The target is a heavy-metal-associated domain-containing protein from Candidatus Fermentithermobacillaceae bacterium.

Target sequence: MKAQTYMLQDLNCPNCAAKLQKAVAGLPGVSEARVSFGTGALNVQFDEAVLDEQKIKDTVRKFNLEILTVLPGRAK

Starting antibody Fv, numbered sequentially along each chain: VH: EVKLVESGGDLVKPGGSLKLSCAASGFTFSDYRMSWVRQTPDKRLEWVATISIIRSRTYYPDSVKGRFTISRDNAKNTLYLQIDSLKSEDTAIYFCARLNDHSNFDYWGQGTSVTVSS VL: DIVMTQSPATLSVTPGDRVSLSCRASQTIGIILHWYQQKSHESPRLLIKFASTLESGIPSRFSGSGSGSDFTLSINSVEPEDVGVYYCQNDDRNIVTFGGGTKLEIK

Here is the predicted structure of the unmutated complex.
Amino acid sequence: MKAQTYMLQDLNCPNCAAKLQKAVAGLPGVSEARVSFGTGALNVQFDEAVLDEQKIKDTVRKFNLEILTVLPGRAK
Amino acid sequence: EVKLVESGGDLVKPGGSLKLSCAASGFTFSDYRMSWVRQTPDKRLEWVATISIIRSRTYYPDSVKGRFTISRDNAKNTLYLQIDSLKSEDTAIYFCARLNDHSNFDYWGQGTSVTVSS
Amino acid sequence: DIVMTQSPATLSVTPGDRVSLSCRASQTIGIILHWYQQKSHESPRLLIKFASTLESGIPSRFSGSGSGSDFTLSINSVEPEDVGVYYCQNDDRNIVTFGGGTKLEIK
Repeated sequence: MKAQTYMLQDLNCPNCAAKLQKAVAGLPGVSEARVSFGTGALNVQFDEAVLDEQKIKDTVRKFNLEILTVLPGRAK
Repeated sequence: EVKLVESGGDLVKPGGSLKLSCAASGFTFSDYRMSWVRQTPDKRLEWVATISIIRSRTYYPDSVKGRFTISRDNAKNTLYLQIDSLKSEDTAIYFCARLNDHSNFDYWGQGTSVTVSS
Repeated sequence: DIVMTQSPATLSVTPGDRVSLSCRASQTIGIILHWYQQKSHESPRLLIKFASTLESGIPSRFSGSGSGSDFTLSINSVEPEDVGVYYCQNDDRNIVTFGGGTKLEIK
């Protein structure tokens, strides 16, 4: 399992945030996806053996959102 | 094998214009934000333009806003910088640089020299 | 805008010395701080990303530390090939700022 945080630009709409969260959570291999609207952060936990990270990025970009910075996910 | 090659630098008079080019190879050009960063004679590095992936948005510092225009041609894997109303403080080596999704410049070209002199 | 301030401006050392280069941001920037090396007649090269993560292919004598607004690049035993100028850099929502640089030279 891998955890990453995608810092996003132009996340200005709560409904867009909810739709993005649902779309990413629906990708095969994702165990957790949460969009924090106030910070513009998408937090994803996923199985690298099942899901290529590029698919997450492609999904984000379909929502016309720019990925500014990909940070390592939080340690527990 | 990522390669960035700048061209178009020249000696120009104040008030003139110049268009710089950067040929990119070895990566999927359209997947990356791209920037121009210049180095002035005192060795300072100054970011001057970025072009985004999404909606081809452009970003500039106040020092060049209105005079510089970044653009890209994804079909030709080429980045451009149009420099208008040139001033002596625009004298620099201009680097093409790839901005990755860690917000750093992981590949730089060799630079092209622009000199603005009477 | 975020201002990046590097010190010292010039550092003259003997091979084998341990050195530290400072970079300070005018605002907290978390760990979005990267270090570059530029040798004479070359383009800048990425050394360290996210304040402390060494880029692939960079010798282990280089290290970085800090978070928030105060950052340090360290070389634990300077070698002659380390001569050059070192820059720190931040990106704040597509606004990029570099520090003024620290010139490292051998006595």

All structures and binding outcomes here are computed predictions, not experimental measurements.

## Round 1

What happens with lysine in place of heavy-chain Ile53, glutamate in place of heavy-chain Asp101 and methionine in place of light-chain Phe50? In the starting design, the initial template, Ile53's backbone hydrogen-bonds to target Glu66. Asp101 forms a salt bridge with target Lys57 and a backbone hydrogen bond with Val70, while Phe50 rests against target Thr69 and Leu71.

Predicted binding is greatly reduced, and the antibody cannot be placed reliably on the target. No single edit can be blamed.

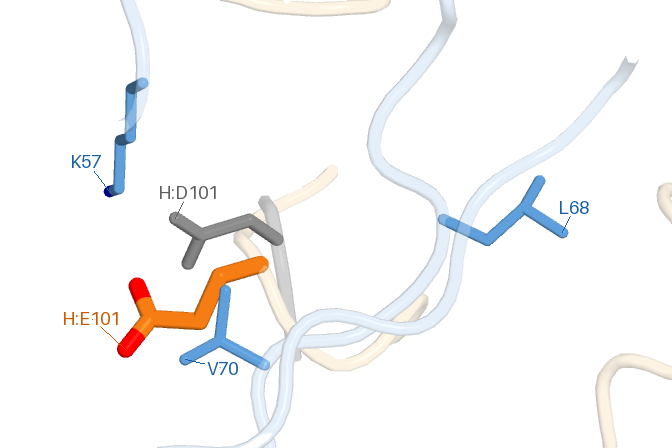
Glutamate (orange) in place of heavy-chain Asp101 (gray), overlaid on the template's pose beside target Lys57, Leu68 and Val70 (blue). Throughout, dashed lines are the polar contacts of just the one model drawn; the text goes by what most predictions agree on, which may be fewer bonds.

## Round 2

What about glycine in place of heavy-chain Asn100, threonine in place of heavy-chain Ser103 and phenylalanine in place of light-chain Ile32? Ser103 hydrogen-bonds to target Thr69 and the Leu68 backbone. Asn100 only grazes target Leu68, and Ile32 grazes target Thr69 and Leu71.

The calculation strongly disfavors the combination and gives no dependable structure. Crowding by the larger side chains or a loop loosened by glycine could be responsible.

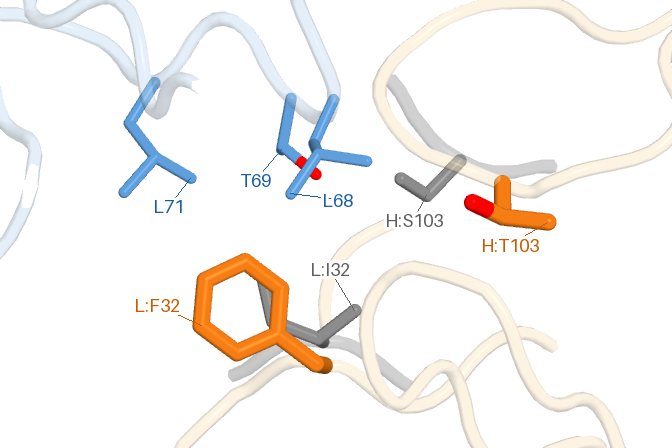
Phenylalanine in place of light-chain Ile32 and threonine in place of heavy-chain Ser103, overlaid on the template's pose near target Leu68, Thr69 and Leu71.

## Round 3

How does tyrosine fare in place of heavy-chain Ile54? The isoleucine lies against target Arg61, Asn64 and Glu66, and its backbone hydrogen-bonds to Glu66.

This variant is predicted to bind worse. Its contacts are uncertain, but an aromatic ring may fit this spot less well than a compact aliphatic side chain.

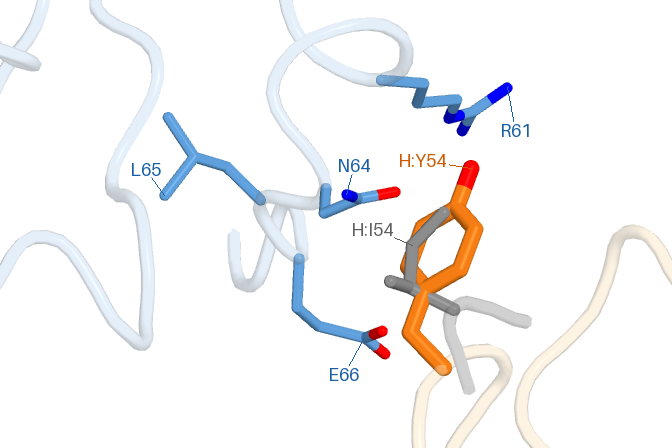
Tyrosine in place of heavy-chain Ile54, with target Arg61, Asn64, Leu65 and Glu66.

## Round 4

What does tyrosine do in place of heavy-chain Arg33? The arginine touches target Glu66 and Leu68 and hydrogen-bonds to the Leu68 backbone.

The edit is predicted to destabilize the complex severely, and no clear binding arrangement emerges. A rigid, neutral ring probably cannot stand in for a flexible, positive side chain next to a glutamate.

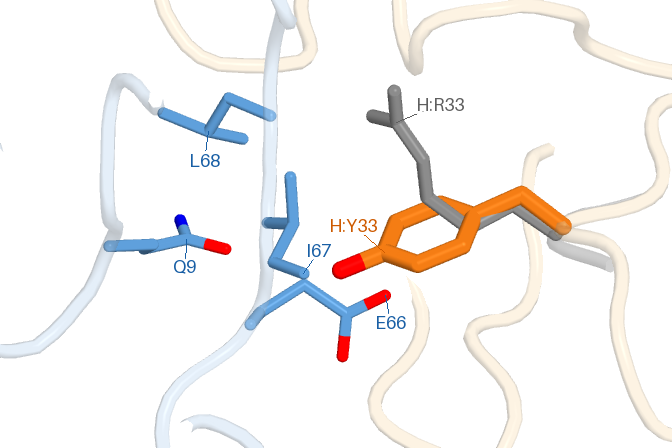
Tyrosine in place of heavy-chain Arg33, overlaid on the template's pose with target Gln9, Glu66, Ile67 and Leu68.

## Round 5

What follows from aspartate in place of heavy-chain Ser52, histidine in place of heavy-chain Asn100 and glutamine in place of light-chain Arg93? The old residues merely brush the target: Ser52 at Glu66, Asn100 at Leu68, and Arg93 at Gln9 and Leu68.

The design is predicted to bind much worse, with its position on the target unresolved. Aspartate might repel target Glu66, though such faint contacts do not settle the cause.

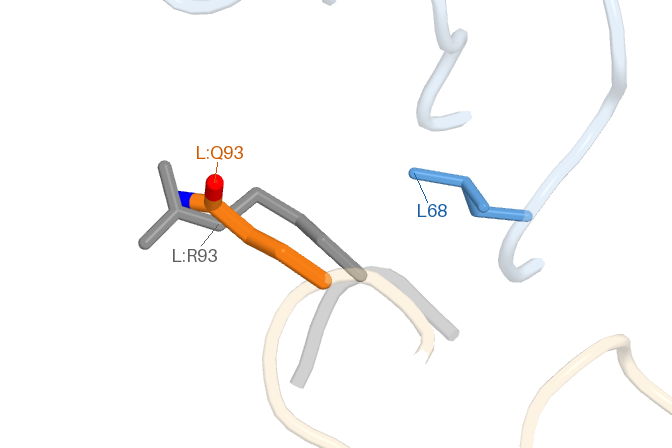
Glutamine in place of light-chain Arg93, overlaid on the template's pose near target Leu68.

## Round 6

How does lysine do in place of heavy-chain Ile54, which contacts target Arg61, Asn64 and Glu66?

Predicted binding is reduced, and the new contacts cannot be assigned. Lysine could pair with target Glu66, but would also bring positive charge near Arg61. Together with the tyrosine result, this suggests a preference for isoleucine's compact, nonpolar shape.

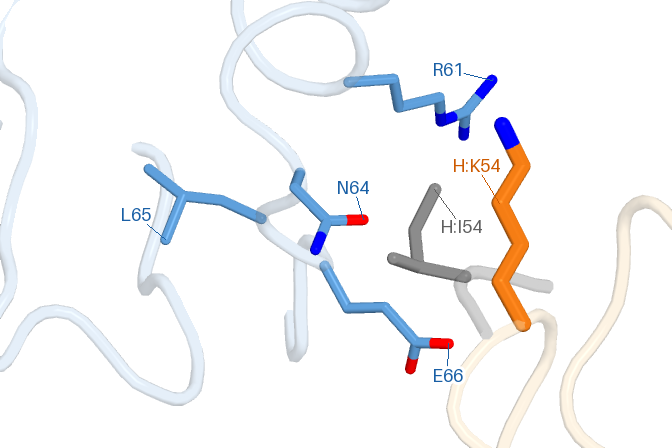
Lysine in place of heavy-chain Ile54, with target Arg61, Asn64, Leu65 and Glu66.

## Round 7

What comes of asparagine in place of heavy-chain Ile54, alanine in place of heavy-chain Ser103 and threonine in place of light-chain Arg93? Ile54 sits against target Arg61, Asn64 and Glu66, Ser103 hydrogen-bonds to target Leu68 and Thr69, and Arg93 skims target Gln9 and Leu68.

The set is heavily disfavored by the calculation, which yields no trustworthy model. Losing isoleucine's nonpolar surface and serine's hydroxyl could both contribute.

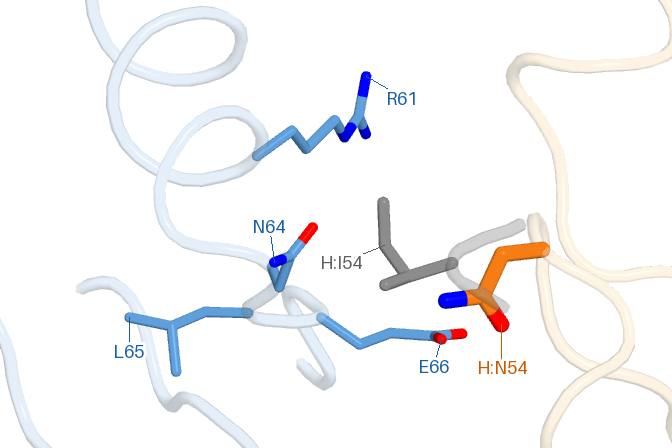
Asparagine in place of heavy-chain Ile54, with target Arg61, Asn64, Leu65 and Glu66.

## Round 8

What if the heavy chain takes serine in place of Arg55, leucine in place of Arg57 and serine in place of Asp101? Arg55 lightly touches target Asp10 and Asn64, and Arg57 forms a salt bridge with target Asp10. Asp101 pairs with target Lys57 and contacts Val70.

Predicted binding is sharply reduced, and the geometry is uncertain. The edits remove charges that complement the target, a plausible cause, though their separate effects are unknown.

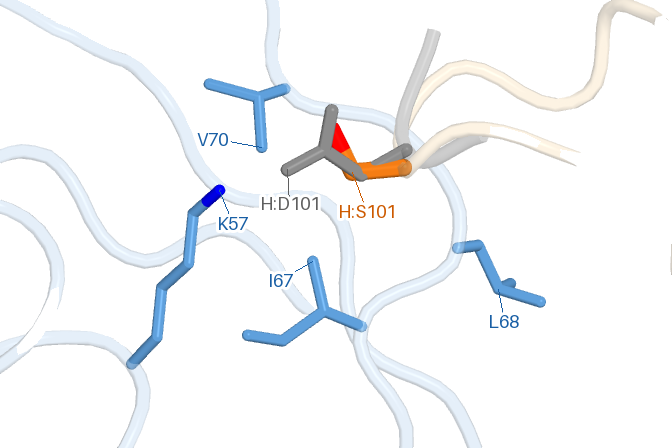
Serine in place of heavy-chain Asp101, overlaid on the template's pose with target Lys57, Ile67, Leu68 and Val70.

## Round 9

What is the effect of isoleucine in place of heavy-chain Ser103, which hydrogen-bonds to target Thr69 and the Leu68 backbone?

This edit alone is predicted to destabilize the complex greatly. No reliable structure shows why, but isoleucine adds bulk and lacks a hydroxyl, so the position probably suits a small polar residue.

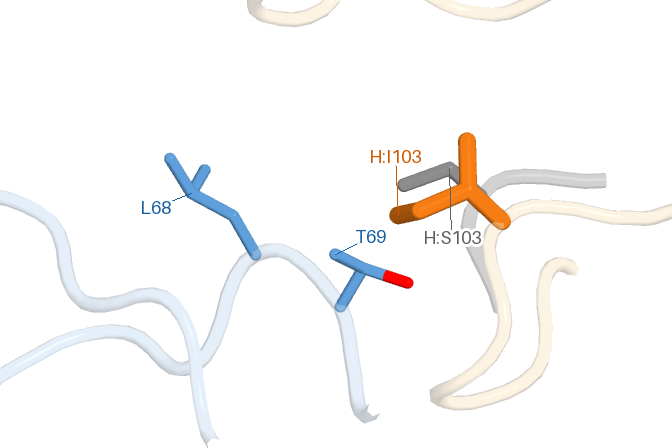
Isoleucine in place of heavy-chain Ser103, with target Leu68 and Thr69.

## Round 10

What happens with tyrosine in place of heavy-chain Leu99, phenylalanine in place of light-chain Asp91 and lysine in place of light-chain Arg93? Leu99 and Asp91 have no consistent target contact, and Arg93 only grazes target Gln9 and Leu68.

Predicted binding is improved, and this design becomes the template. Tyr99 and Phe91 both rest on target Leu68, Tyr99 also hydrogen-bonds to its backbone, and Lys93 makes no lasting contact. Heavy-chain Arg33 and Ser103 lose their own bonds to that backbone. Covering the hydrophobic leucine may explain the gain, but this round cannot credit any one edit.

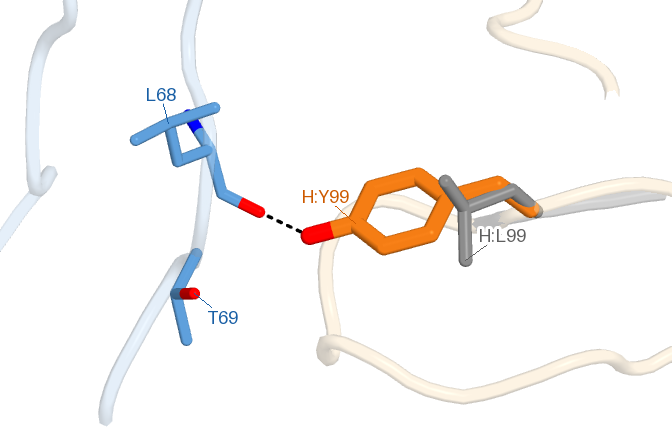
Tyrosine in place of heavy-chain Leu99, with target Leu68 and Thr69.

## Round 11

How does the new template respond to arginine in place of heavy-chain Ile53, asparagine in place of heavy-chain Asp101 and leucine in place of light-chain Ile32? Ile53 now leans on target Glu66 as well as hydrogen-bonding to it, Asp101 engages target Lys57 and Val70, and Ile32 lies against target Leu71.

The variant is predicted to bind far worse and has no well-defined placement. Asparagine cannot keep the salt bridge to target Lys57, which may be part of the reason.

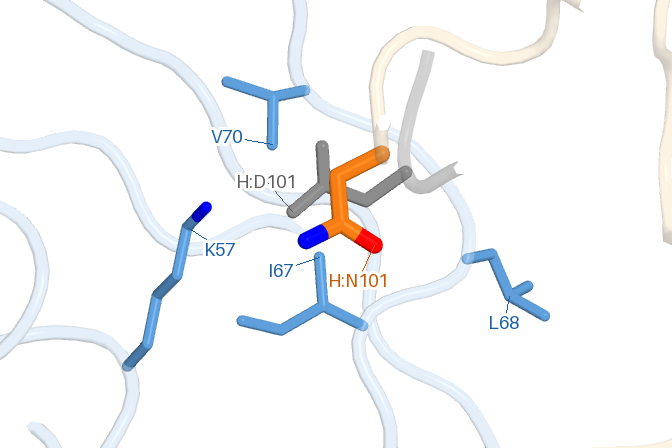
Asparagine in place of heavy-chain Asp101, with target Lys57, Ile67, Leu68 and Val70.

## Round 12

What about lysine in place of heavy-chain Arg33, which in this template lies against target Glu66 and forms a salt bridge with it?

Predicted binding is essentially unchanged, so the template keeps arginine. Lysine preserves those contacts and adds a hydrogen bond to the target's Ile67 backbone. Elsewhere some packing shifts, and heavy-chain Asp31 gains a hydrogen bond to target Arg61 but approaches the like-charged Asp58. Given tyrosine's result at position 33, a long, positive side chain appears to be what matters.

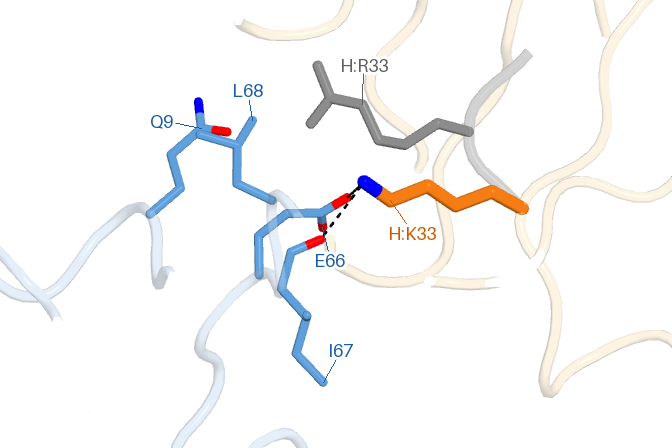
Lysine in place of heavy-chain Arg33, with target Gln9, Glu66, Ile67 and Leu68.

## Round 13

What does leucine, the starting residue, do in place of heavy-chain Tyr99? The tyrosine rests on target Leu68 and hydrogen-bonds to its backbone.

The design is predicted to bind better and becomes the template, retaining light-chain Phe91 and Lys93. Leu99 has no persistent target contact. However, heavy-chain Arg33 trades its salt bridge with target Glu66 for its earlier bond to the Leu68 backbone. Heavy-chain Ile54 regains contact with target Arg61, and heavy-chain Asp101 gains a salt bridge to that arginine.

Tyrosine may have made its contacts at its neighbors' expense. The gain in round 10 thus traces to the light-chain edits.

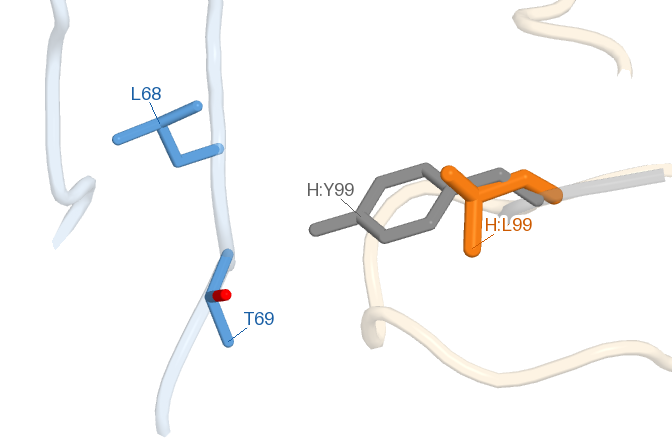
Leucine in place of heavy-chain Tyr99, with target Leu68 and Thr69.

## Round 14

How does glycine fare in place of light-chain Asn94, which hydrogen-bonds to target Gln9?

It is disfavored by the calculation. Glycine makes no regular contact with the target, and heavy-chain Ile53 also loses its backbone bond to target Glu66. The asparagine's amide probably helps hold the antibody in position.

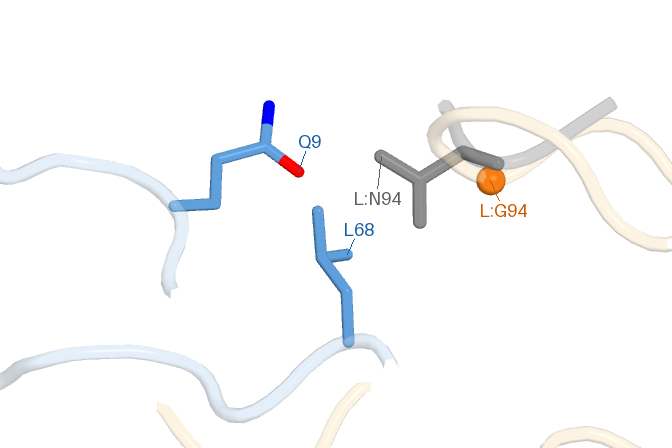
Glycine in place of light-chain Asn94, with target Gln9 and Leu68.

## Round 15

What does lysine do on its own in place of heavy-chain Ile53, whose backbone hydrogen-bonds to target Glu66?

The edit is predicted to destabilize the complex. Lys53 sits near the positive target Arg61, and neighboring heavy-chain Ile54 loses its contacts with target Arg61 and Asn64 and its backbone bond to Glu66. Heavy-chain Arg57 gains a hydrogen bond to the target's Asn64 backbone, apparently too little to offset the likely repulsion.

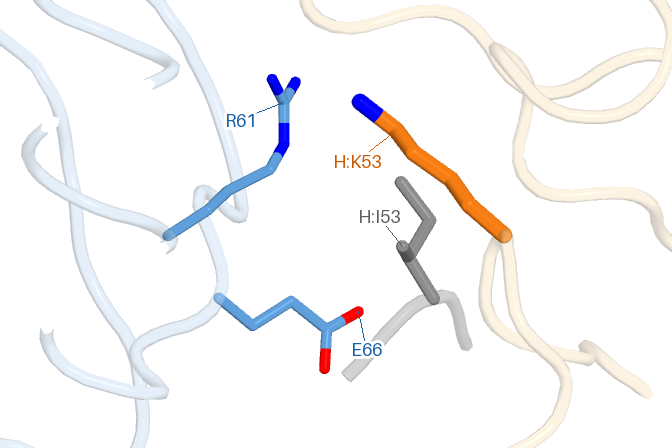
Lysine in place of heavy-chain Ile53, with target Arg61 and Glu66.

## Round 16

What results from phenylalanine in place of heavy-chain Tyr59, tyrosine in place of heavy-chain Asp101 and methionine in place of light-chain Phe91? Tyr59 hydrogen-bonds to target Gln9, Asp101 forms salt bridges with target Lys57 and Arg61, and Phe91 covers target Leu68.

Predicted binding is greatly reduced. Phe59 scarcely reaches target Gln9, and Met91 has no stable contact. Tyr101 keeps the backbone bond to target Val70, lies against Lys57 and Ile67 and hydrogen-bonds to Arg61, but cannot form salt bridges. Any of these losses could contribute.

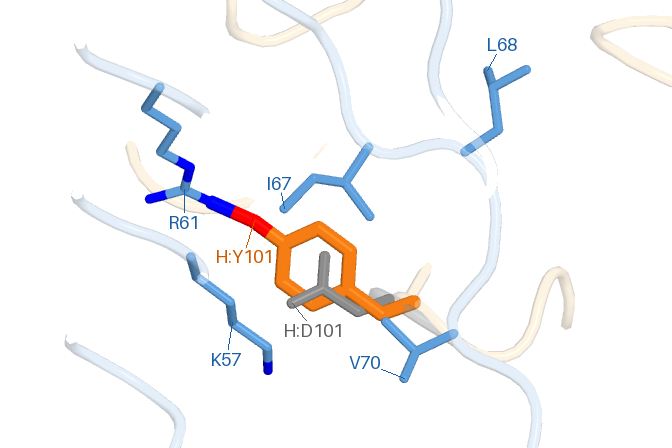
Tyrosine in place of heavy-chain Asp101, with target Lys57, Arg61, Ile67, Leu68 and Val70.

## Round 17

What about isoleucine in place of light-chain Phe50, whose ring spans target Thr69, Leu71 and Pro72?

Predicted binding is about the same, and the template keeps phenylalanine. Isoleucine touches only target Leu71, and light-chain Ile31 loses contact with target Pro72. A hydrophobic contact with Leu71 may be enough here.

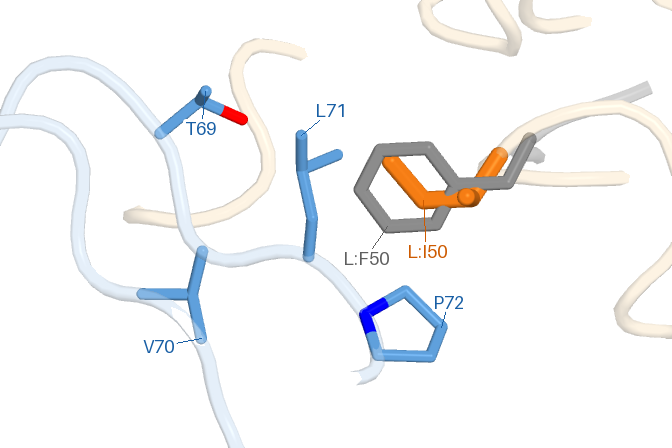
Isoleucine in place of light-chain Phe50, with target Thr69, Val70, Leu71 and Pro72.

## The resulting design

Which design comes out best? The template from round 13 is predicted to bind far better than the starting design. It differs only by phenylalanine in place of light-chain Asp91 and lysine in place of light-chain Arg93. The contact with target Leu68 makes Phe91 the likelier contributor, but no round separates these edits.

Final sequence: VH: EVKLVESGGDLVKPGGSLKLSCAASGFTFSDYRMSWVRQTPDKRLEWVATISIIRSRTYYPDSVKGRFTISRDNAKNTLYLQIDSLKSEDTAIYFCARLNDHSNFDYWGQGTSVTVSS VL: DIVMTQSPATLSVTPGDRVSLSCRASQTIGIILHWYQQKSHESPRLLIKFASTLESGIPSRFSGSGSGSDFTLSINSVEPEDVGVYYCQNFDKNIVTFGGGTKLEIK

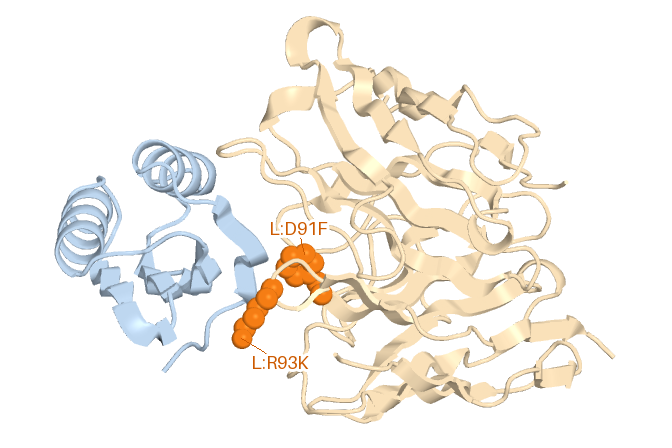
The final complex, with the target pale blue, the antibody pale orange and side chains that differ from the start as orange spheres.

## What does this target want from a binder?

The predictions favor hydrogen bonds and nonpolar cover along the target strand from Glu66 to Pro72. Around target Leu68, that means a long, positive residue at heavy-chain 33, a small, polar serine at heavy-chain 103 and probably phenylalanine at light-chain 91. Against target Leu71, either phenylalanine or isoleucine serves at light-chain 50.

Beside that strand, the favored design matches charges: heavy-chain Asp101 faces target Lys57 and Arg61, and heavy-chain Arg55 and Arg57 face target Asp10. These positions were only edited in combinations, so their individual worth is inferred. Isoleucines suit heavy-chain 53 and 54, whose backbones bond to target Glu66, while heavy-chain Tyr59 and light-chain Asn94 offer polar groups to target Gln9.

The predictions disfavor lysine at heavy-chain 53 or 54, tyrosine at heavy-chain 33, 54 or 99, isoleucine at heavy-chain 103 and glycine at light-chain 94. As heavy-chain Tyr99 shows, a residue can add contacts of its own and still reduce predicted binding.